Biochemist: The target is a protein from Actinomycetota, listed as dimethyladenosine transferase, though we may have just one domain of it.

Its sequence is: MAKHRVSRTIVIAAPAPKIFDILADPRRHPEMDGSGSVQGAIEGPGRLGLGSRFGMDMRLGLPYRITNEVVEFEENRLIAWRHKGPHRWRWVLEPLDEHTTKVTETFDYSYAGSFVYQLLGYPARNARGIEETLPRLKKLLES

The starting binder is a nanobody, and both chains are numbered sequentially: EVQLVESGGGVVQPGGSLRLSCVASRIDISDSLMAWYRQTPGNQRDWLATITDGGRTKYADSVKGRFTVSRDNAKNTVYLQMNSLRPEDTALYYCRDYDREYWGQGTLVTVSS

In silico complex, binder last:
């Protein structure tokens, strides 16, 4: 059982490097965001790598800003970042063939008191955000 | 039982044409990413062509210009039109539904000189 994780998977008709280029470009993140919170105006490097920090303008009723740090990185295969708190947003790319990739987005909150996240309803909210993000990413890459 | 059933294989002379069909039962493939593969004995299945739910297509270099993938969602069917067939196209041809993770059982194409 993968308790304290919310994961969804989609299949995209694109090579893993093309998908990874979007994930590694924080300026492209608003184009795929299904949460409604990502507003744009991203600070940071043009392309992410391990240890990269990038800022993101957010809105949840009120505007606020976060800084993400890349904590896991494998070129064309995996990227994960976090902001404050012991959690990770993780993307895993699995090539199914040279033109098709299985993409998994995970909100991993197994590091901290998961009780607090569950009390605040974050797992369900984040599941809905992932469910909206993955089809947007697919459309972006297949259009 | 969910099935993908390929048909239309057979024996054909070099330079000939065949049209393969892949009919799905008990699932609706109209929203699925679909592909054709082929396999010769002792080898991995080779990807040939993909068609998205929106109808966009991609092809392996070995078949580009000779093979055309299409779909008829009203018939729950994907097709592979194969033209200018060569002896090296002899293989078992499979249909794949990426989204539901199903394969067909295959249809044999033999191109004999």
């Amino acid at each position: 059982m993968a308790k304290h994780r919310v994961s969804r998977t989609i299949v995209i008709a694109a090579p893993a490097p093309k998908i990874f280029d979007i994930l590694a470009d924080p300026r492209r993140h608003p184009e795929m965001d299904g949460s409604g919170s990502v507003q744009g105006a991203i600070e940071g490097p043009g392309r992410l790598g391990l240890g990269s920090r990038f800022g993101m303008d957010m809105r949840l009723g009120l505007p606020y800003r976060i800084t993400n740090e890349v904590v896991e990185f494998e070129e064309n295969r995996l990227i994960a970042w976090r902001h404050k708190g012991p959690h990770r947003w993780r993307w895993v790319l699995e090539p199914l063939d040279e033109h098709t990739t299985k993409v998994t987005e995970t909100f991993d909150y197994s590091y901290a008191g998961s009780f607090v996240y569950q009390l605040l309803g974050y797992p369900a909210r984040n599941a809905r955000g992932i469910e909206e993000t993955l089809p947007r990413l697919k459309k972006l890459l297949e259009s | 039982e969910v099935q993908l059933v390929e048909s239309g294989g057979g024996v054909v002379q070099p330079g000939g044409s065949l049209r393969l069909s892949c009919v799905a039962s008990r699932i609706d493939i109209s929203d699925s990413l679909m592909a054709w593969y082929r396999q010769t004995p002792g080898n991995q299945r080779d990807w040939l062509a993909t068609i998205t739910d929106g109808g966009r297509t991609k092809y392996a270099d070995s078949v580009k210009g000779r093979f055309t993938v299409s779909r008829d969602n009203a018939k729950n069917t994907v097709y592979l039109q194969m033209n200018s067939l060569r002896p090296e196209d002899t293989a078992l041809y499979y249909c794949r539904d990426y989204d539901r993770e199903y394969w067909g059982q295959g249809t044999l194409v033999t191109v004999s000189s």

Where is the site?

Structural biologist: It takes in the target's strand residues V11, L96, D97, T100 and K102, loop residues A13, E98 and H99, and E142 on a helix. Every structure here is predicted, and every verdict on binding is computed from those structures rather than measured.

Biochemist: I'll compare each variant with the reference, the best design so far. With T52Y in CDR2, would the binder be expected to hold on more firmly?

Structural biologist: Yes, more firmly, so it becomes the reference. The threonine only grazes target A13 and E142, whereas the tyrosine rests against A13 and hydrogen-bonds to T100. The pose shifts too: binder Y37 trades its hydrogen bond to target D97 for one to the L96 backbone, binder W47 bonds to D97, and binder D53 no longer sits near the like-charged target E142. The longer side chain probably helps reseat the interface.

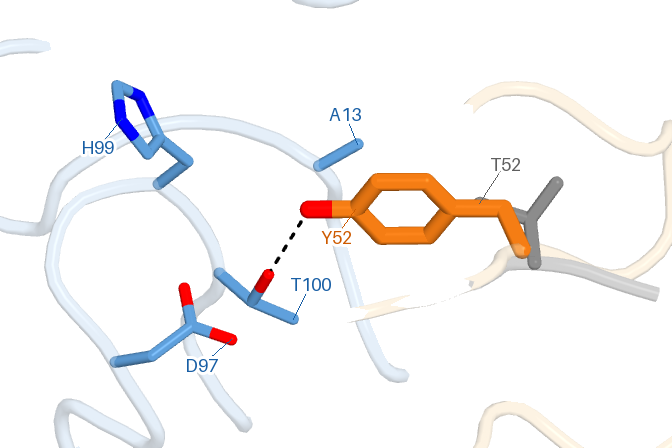
Binder T52Y near target A13, D97, H99 and T100, with the old binder laid onto the new pose, the old side chain gray, the new one orange and target residues blue. Dashes in these pictures mark polar contacts in a single prediction; the text follows the consensus of the predictions, so the two can differ.

Biochemist: What is the predicted net effect of K58G/R96G, in CDR2 and CDR3?

Structural biologist: A large loss. In the reference, binder K58 lies against target H99, and binder R96 just brushes target L96. The variant has no reliable pose. Glycines remove side chains and loosen the backbone, but I can't tell which mutation matters more.

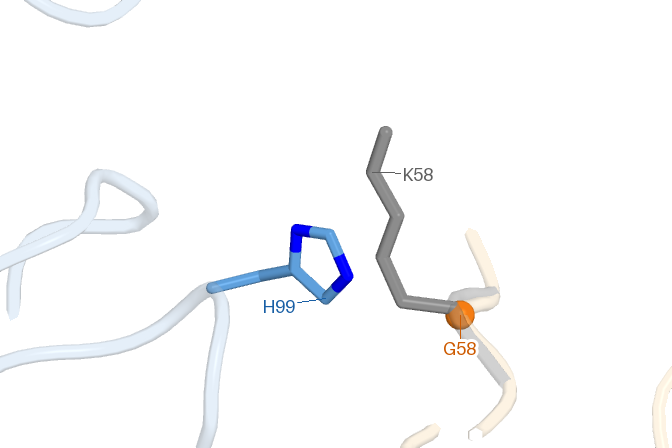
Binder K58G beside target H99, with the variant laid onto the reference pose.

Biochemist: I only have budget for predicted improvements. Does K58H/D99V qualify?

Structural biologist: It qualifies; predicted binding goes up, and both mutations carry forward. Histidine keeps the lysine's contact with target H99, and binder Y52 gains a hydrogen bond to that residue's backbone. In CDR3, the valine skims target V11 much as the aspartate does. Removing a charge beside a hydrophobic residue may help, but neither mutation can take the credit alone.

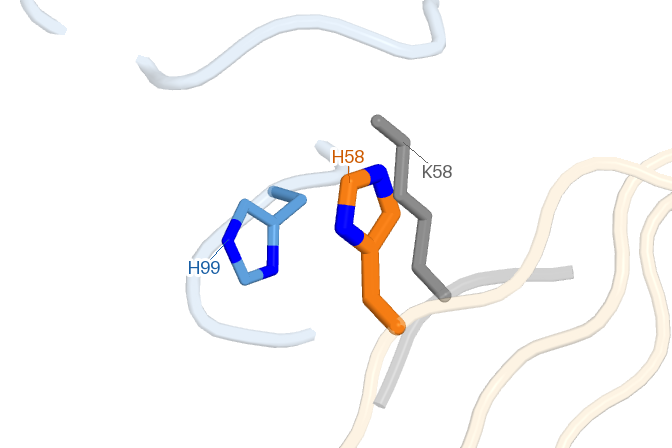
Binder K58H beside target H99.

Biochemist: Claim: E101D, in CDR3, is predicted to bind better than the reference. Agree or disagree?

Structural biologist: Disagree; it's about equal, so E101 stays. The glutamate has only glancing contact with target T9 and K102, while the aspartate forms a salt bridge with K102. Exposed salt bridges often add little, because water already solvates both charges well, and that may apply here.

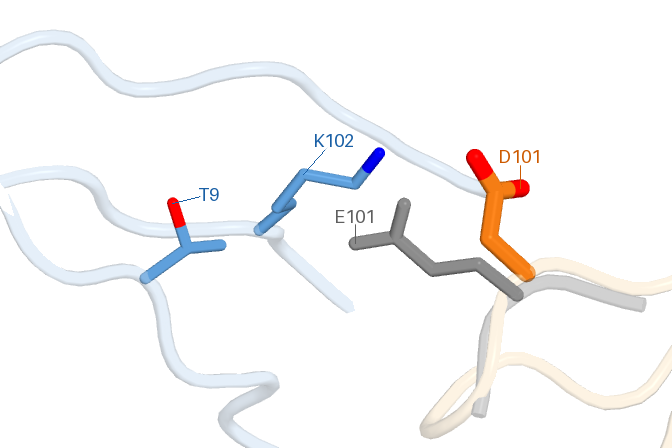
Binder E101D near target T9 and K102.

Biochemist: Is L33Q/Y98T, in CDR1 and CDR3, a stronger binder in the prediction?

Structural biologist: No, it's far weaker, with no dependable pose. Binder L33 makes only slight contact with target V11 and T100, but binder Y98 nestles among target V11, L96, D97 and T100 and hydrogen-bonds to D97. I suspect the missing ring, though this pair doesn't isolate it.

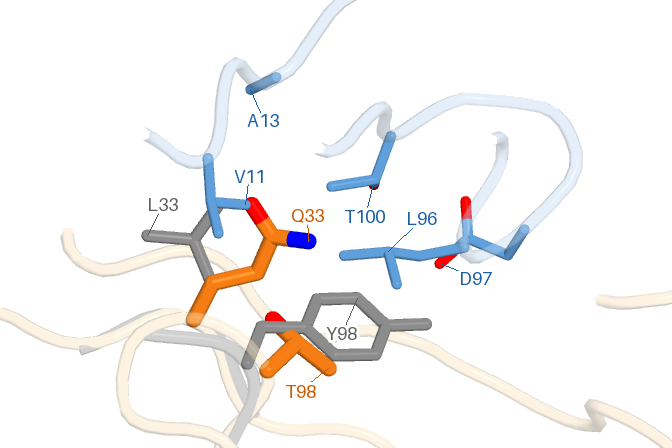
Binder L33Q/Y98T near target V11, A13, L96, D97 and T100, laid onto the reference pose.

Biochemist: With Y98N alone, would the modelled grip be firmer?

Structural biologist: No, much less firm, and the binder can't be placed with confidence. Asparagine can form hydrogen bonds, but it is probably too short and polar to cover target V11 and L96 while reaching D97.

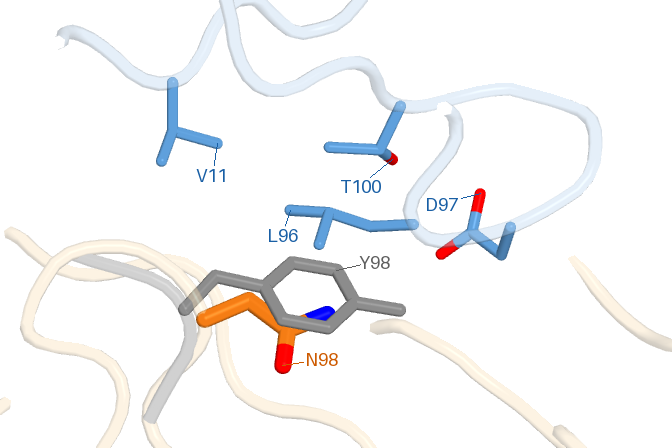
Binder Y98N near target V11, L96, D97 and T100, laid onto the reference pose.

Biochemist: And what does Y98S do to computed binding overall?

Structural biologist: It brings a large net loss, again without a trustworthy pose. Serine retains a hydroxyl but lacks the ring that carries it out toward target D97 and covers the neighbouring residues. A hydroxyl alone seems insufficient.

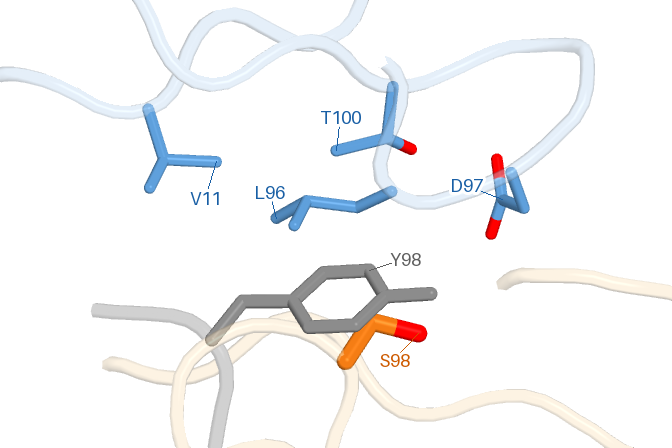
Binder Y98S near target V11, L96, D97 and T100.

Biochemist: Does Y52T/V99T earn a place in my budget?

Structural biologist: It doesn't; predicted binding drops sharply, and the pose is uncertain. The variant gives up the tyrosine that touches target A13 and hydrogen-bonds to T100 and the H99 backbone. It also adds polarity at the edge of target V11. The earlier gain from T52Y makes the reversal a likely contributor, but V99T may add to the loss.

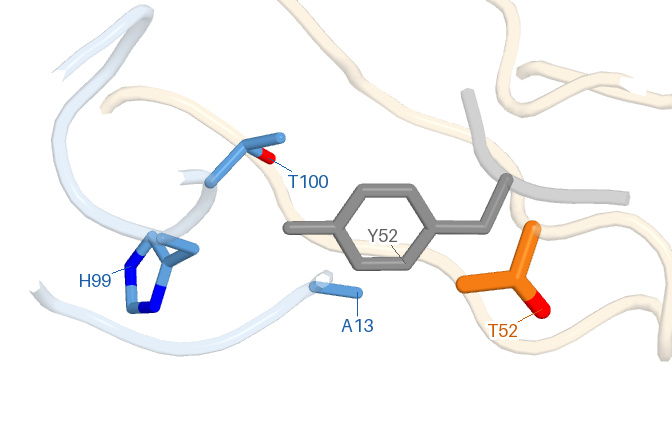
Binder Y52T near target A13, H99 and T100.

Biochemist: Suppose I claim L33K/Y52F is a better binder in the model. Do you agree?

Structural biologist: I disagree; it comes out far worse, with no convincing placement. Phenylalanine keeps the ring but has no hydroxyl to bond with target T100 or the H99 backbone. Lysine meanwhile brings a charge close to hydrophobic target V11. Either could be responsible.

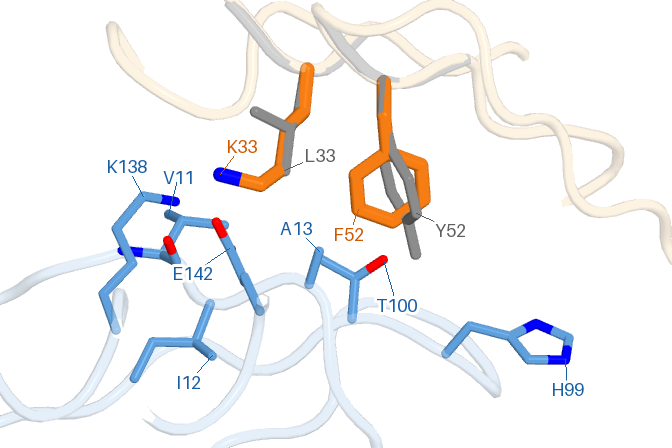
Binder L33K/Y52F near target V11, A13, H99 and T100, laid onto the reference pose.

Biochemist: Is L33V/Y98R expected to be stronger?

Structural biologist: No, much weaker, although here there is a pose to read. The valine makes fuller contact with target V11 than the leucine does. The arginine still touches target L96, but loses the tyrosine's other contacts, including the hydrogen bond to D97, and puts its positive charge near target K102. Binder Y37 also loses its bond to the target backbone, while binder D53 gains a salt bridge with target K138 but approaches E142 again. The arginine looks the likelier cause, though it isn't isolated.

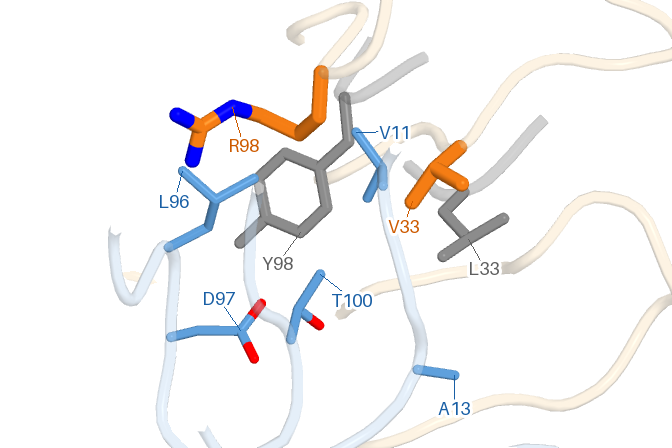
Binder L33V/Y98R near target V11, A13, L96, D97 and T100.

Biochemist: Would H58Y be predicted to hold the target more tightly?

Structural biologist: No, far less tightly, and no clear pose emerges. The histidine sits against target H99, as lysine does in earlier designs. Perhaps that spot accommodates a small ring or a flexible chain but not a larger rigid ring.

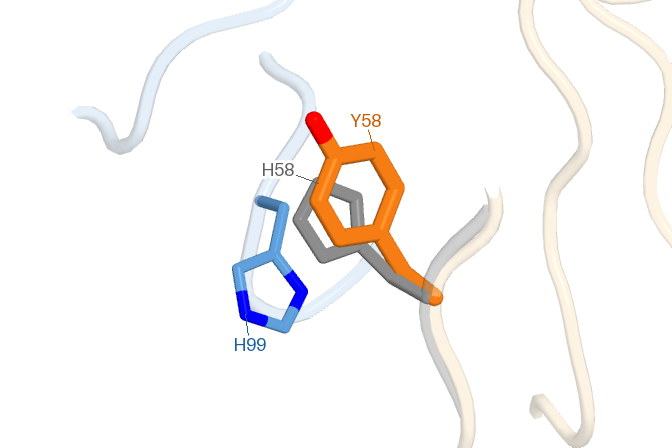
Binder H58Y beside target H99, laid onto the reference pose.

Biochemist: What is the modelled net effect of L33T?

Structural biologist: A net gain, making this the new reference. The leucine is only on the fringe of target V11 and T100, whereas the threonine settles against V11. Binder Y52 now lies against target T100, although it loses its hydrogen bond to the H99 backbone. A shorter, beta-branched side chain may let the surfaces fit more closely. Valine makes the same V11 contact, but its pairing with Y98R hides its own effect.

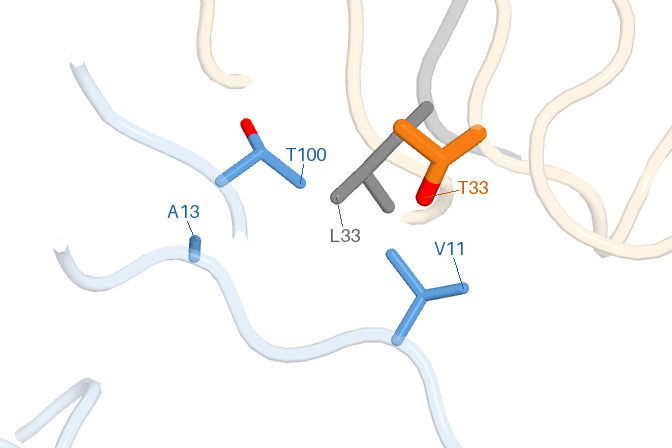
Binder L33T near target V11, A13 and T100.

Biochemist: On my improvements-only budget, does R56F in CDR2 qualify?

Structural biologist: It doesn't; computed binding falls steeply, and the placement becomes unreliable. The arginine hardly meets target A13 and E142 in the reference, so direct contacts don't explain a loss this large.

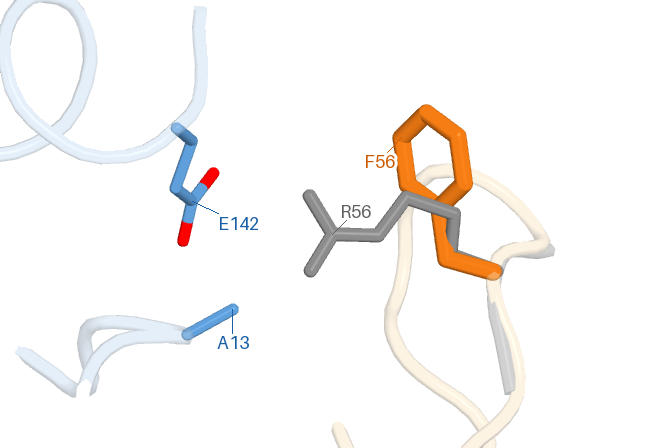
Binder R56F near target A13 and E142, laid onto the reference pose.

Biochemist: Claim: Y98L beats the reference in predicted binding. Agree?

Structural biologist: Disagree; it's much worse, with no credible pose. Leucine is hydrophobic, which should suit target V11 and L96, but it has neither a flat ring nor a group to bond with D97. Together with the asparagine and serine results, this suggests the site needs tyrosine's combination of shape and hydrogen bonding.

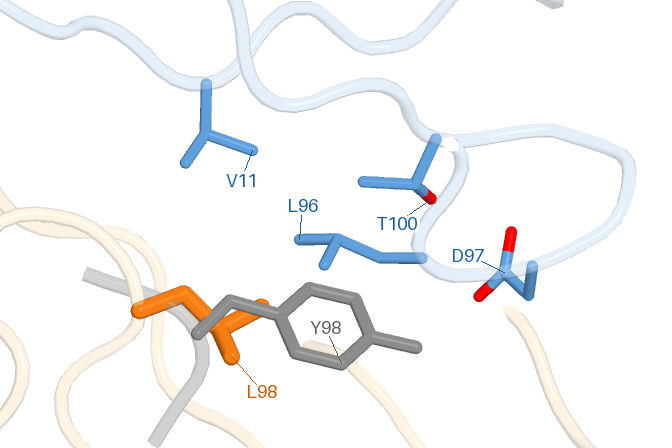
Binder Y98L near target V11, L96, D97 and T100.

Biochemist: Is R56T stronger, according to the prediction?

Structural biologist: No, far weaker, and again the binder has no settled position. A small polar residue fares poorly here, just like a large hydrophobic one. Both remove a positive charge near target E142, so longer-range attraction may matter, but the arginine's faint contacts can't establish that.

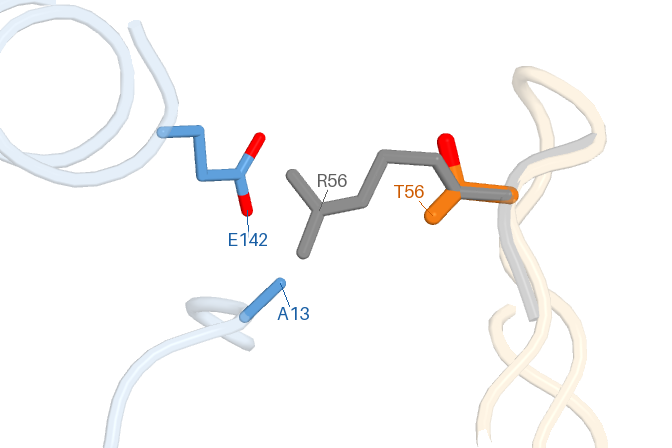
Binder R56T near target A13 and E142, laid onto the reference pose.

Biochemist: With H58N, would you expect a firmer hold?

Structural biologist: No, the predicted hold is about as firm as before, and H58 stays. Asparagine preserves the contact with target H99, probably because it is compact and polar like histidine. The ring itself appears dispensable.

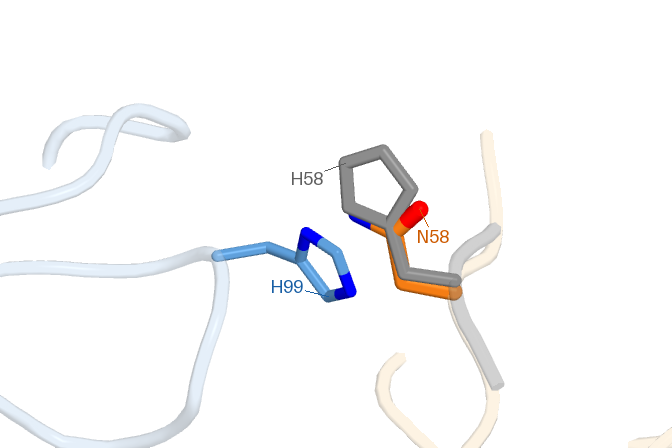
Binder H58N beside target H99.

Biochemist: Which design is best overall?

Structural biologist: The one carrying L33T/T52Y/K58H/D99V. It is predicted to bind far better than the start, although its modelled interface is only moderately confident.

Its sequence is: EVQLVESGGGVVQPGGSLRLSCVASRIDISDSTMAWYRQTPGNQRDWLATIYDGGRTHYADSVKGRFTVSRDNAKNTVYLQMNSLRPEDTALYYCRDYVREYWGQGTLVTVSS

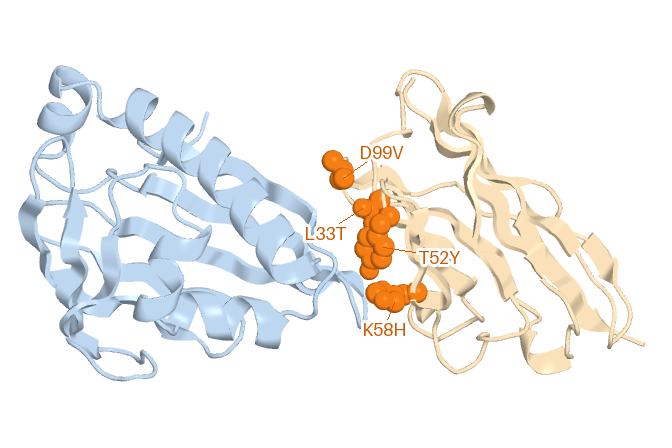
The final complex, with the target pale blue, the binder pale orange and side chains that differ from the start shown as orange spheres.

Biochemist: So what does this target want from a binder?

Structural biologist: The predictions favor tyrosines at binder positions 98 and 52. Y98 covers target V11, L96 and T100 and hydrogen-bonds to D97, while Y52 rests on A13 and hydrogen-bonds to T100. Around them, binder W47 and T50 also bond to target D97, and binder Y37 to the target L96 backbone.

Against target V11, they favor a compact threonine at binder 33, with valine at binder 99 alongside, though the valine's own contribution is unresolved. Facing target H99, histidine or asparagine at binder 58 does equally well. Either acidic residue at binder 101 can pair with target K102.

They argue against small, aliphatic or probably positively charged replacements for binder Y98, against going back to threonine at 52, and against tyrosine at 58. They also favor keeping binder R56, however little it seems to touch.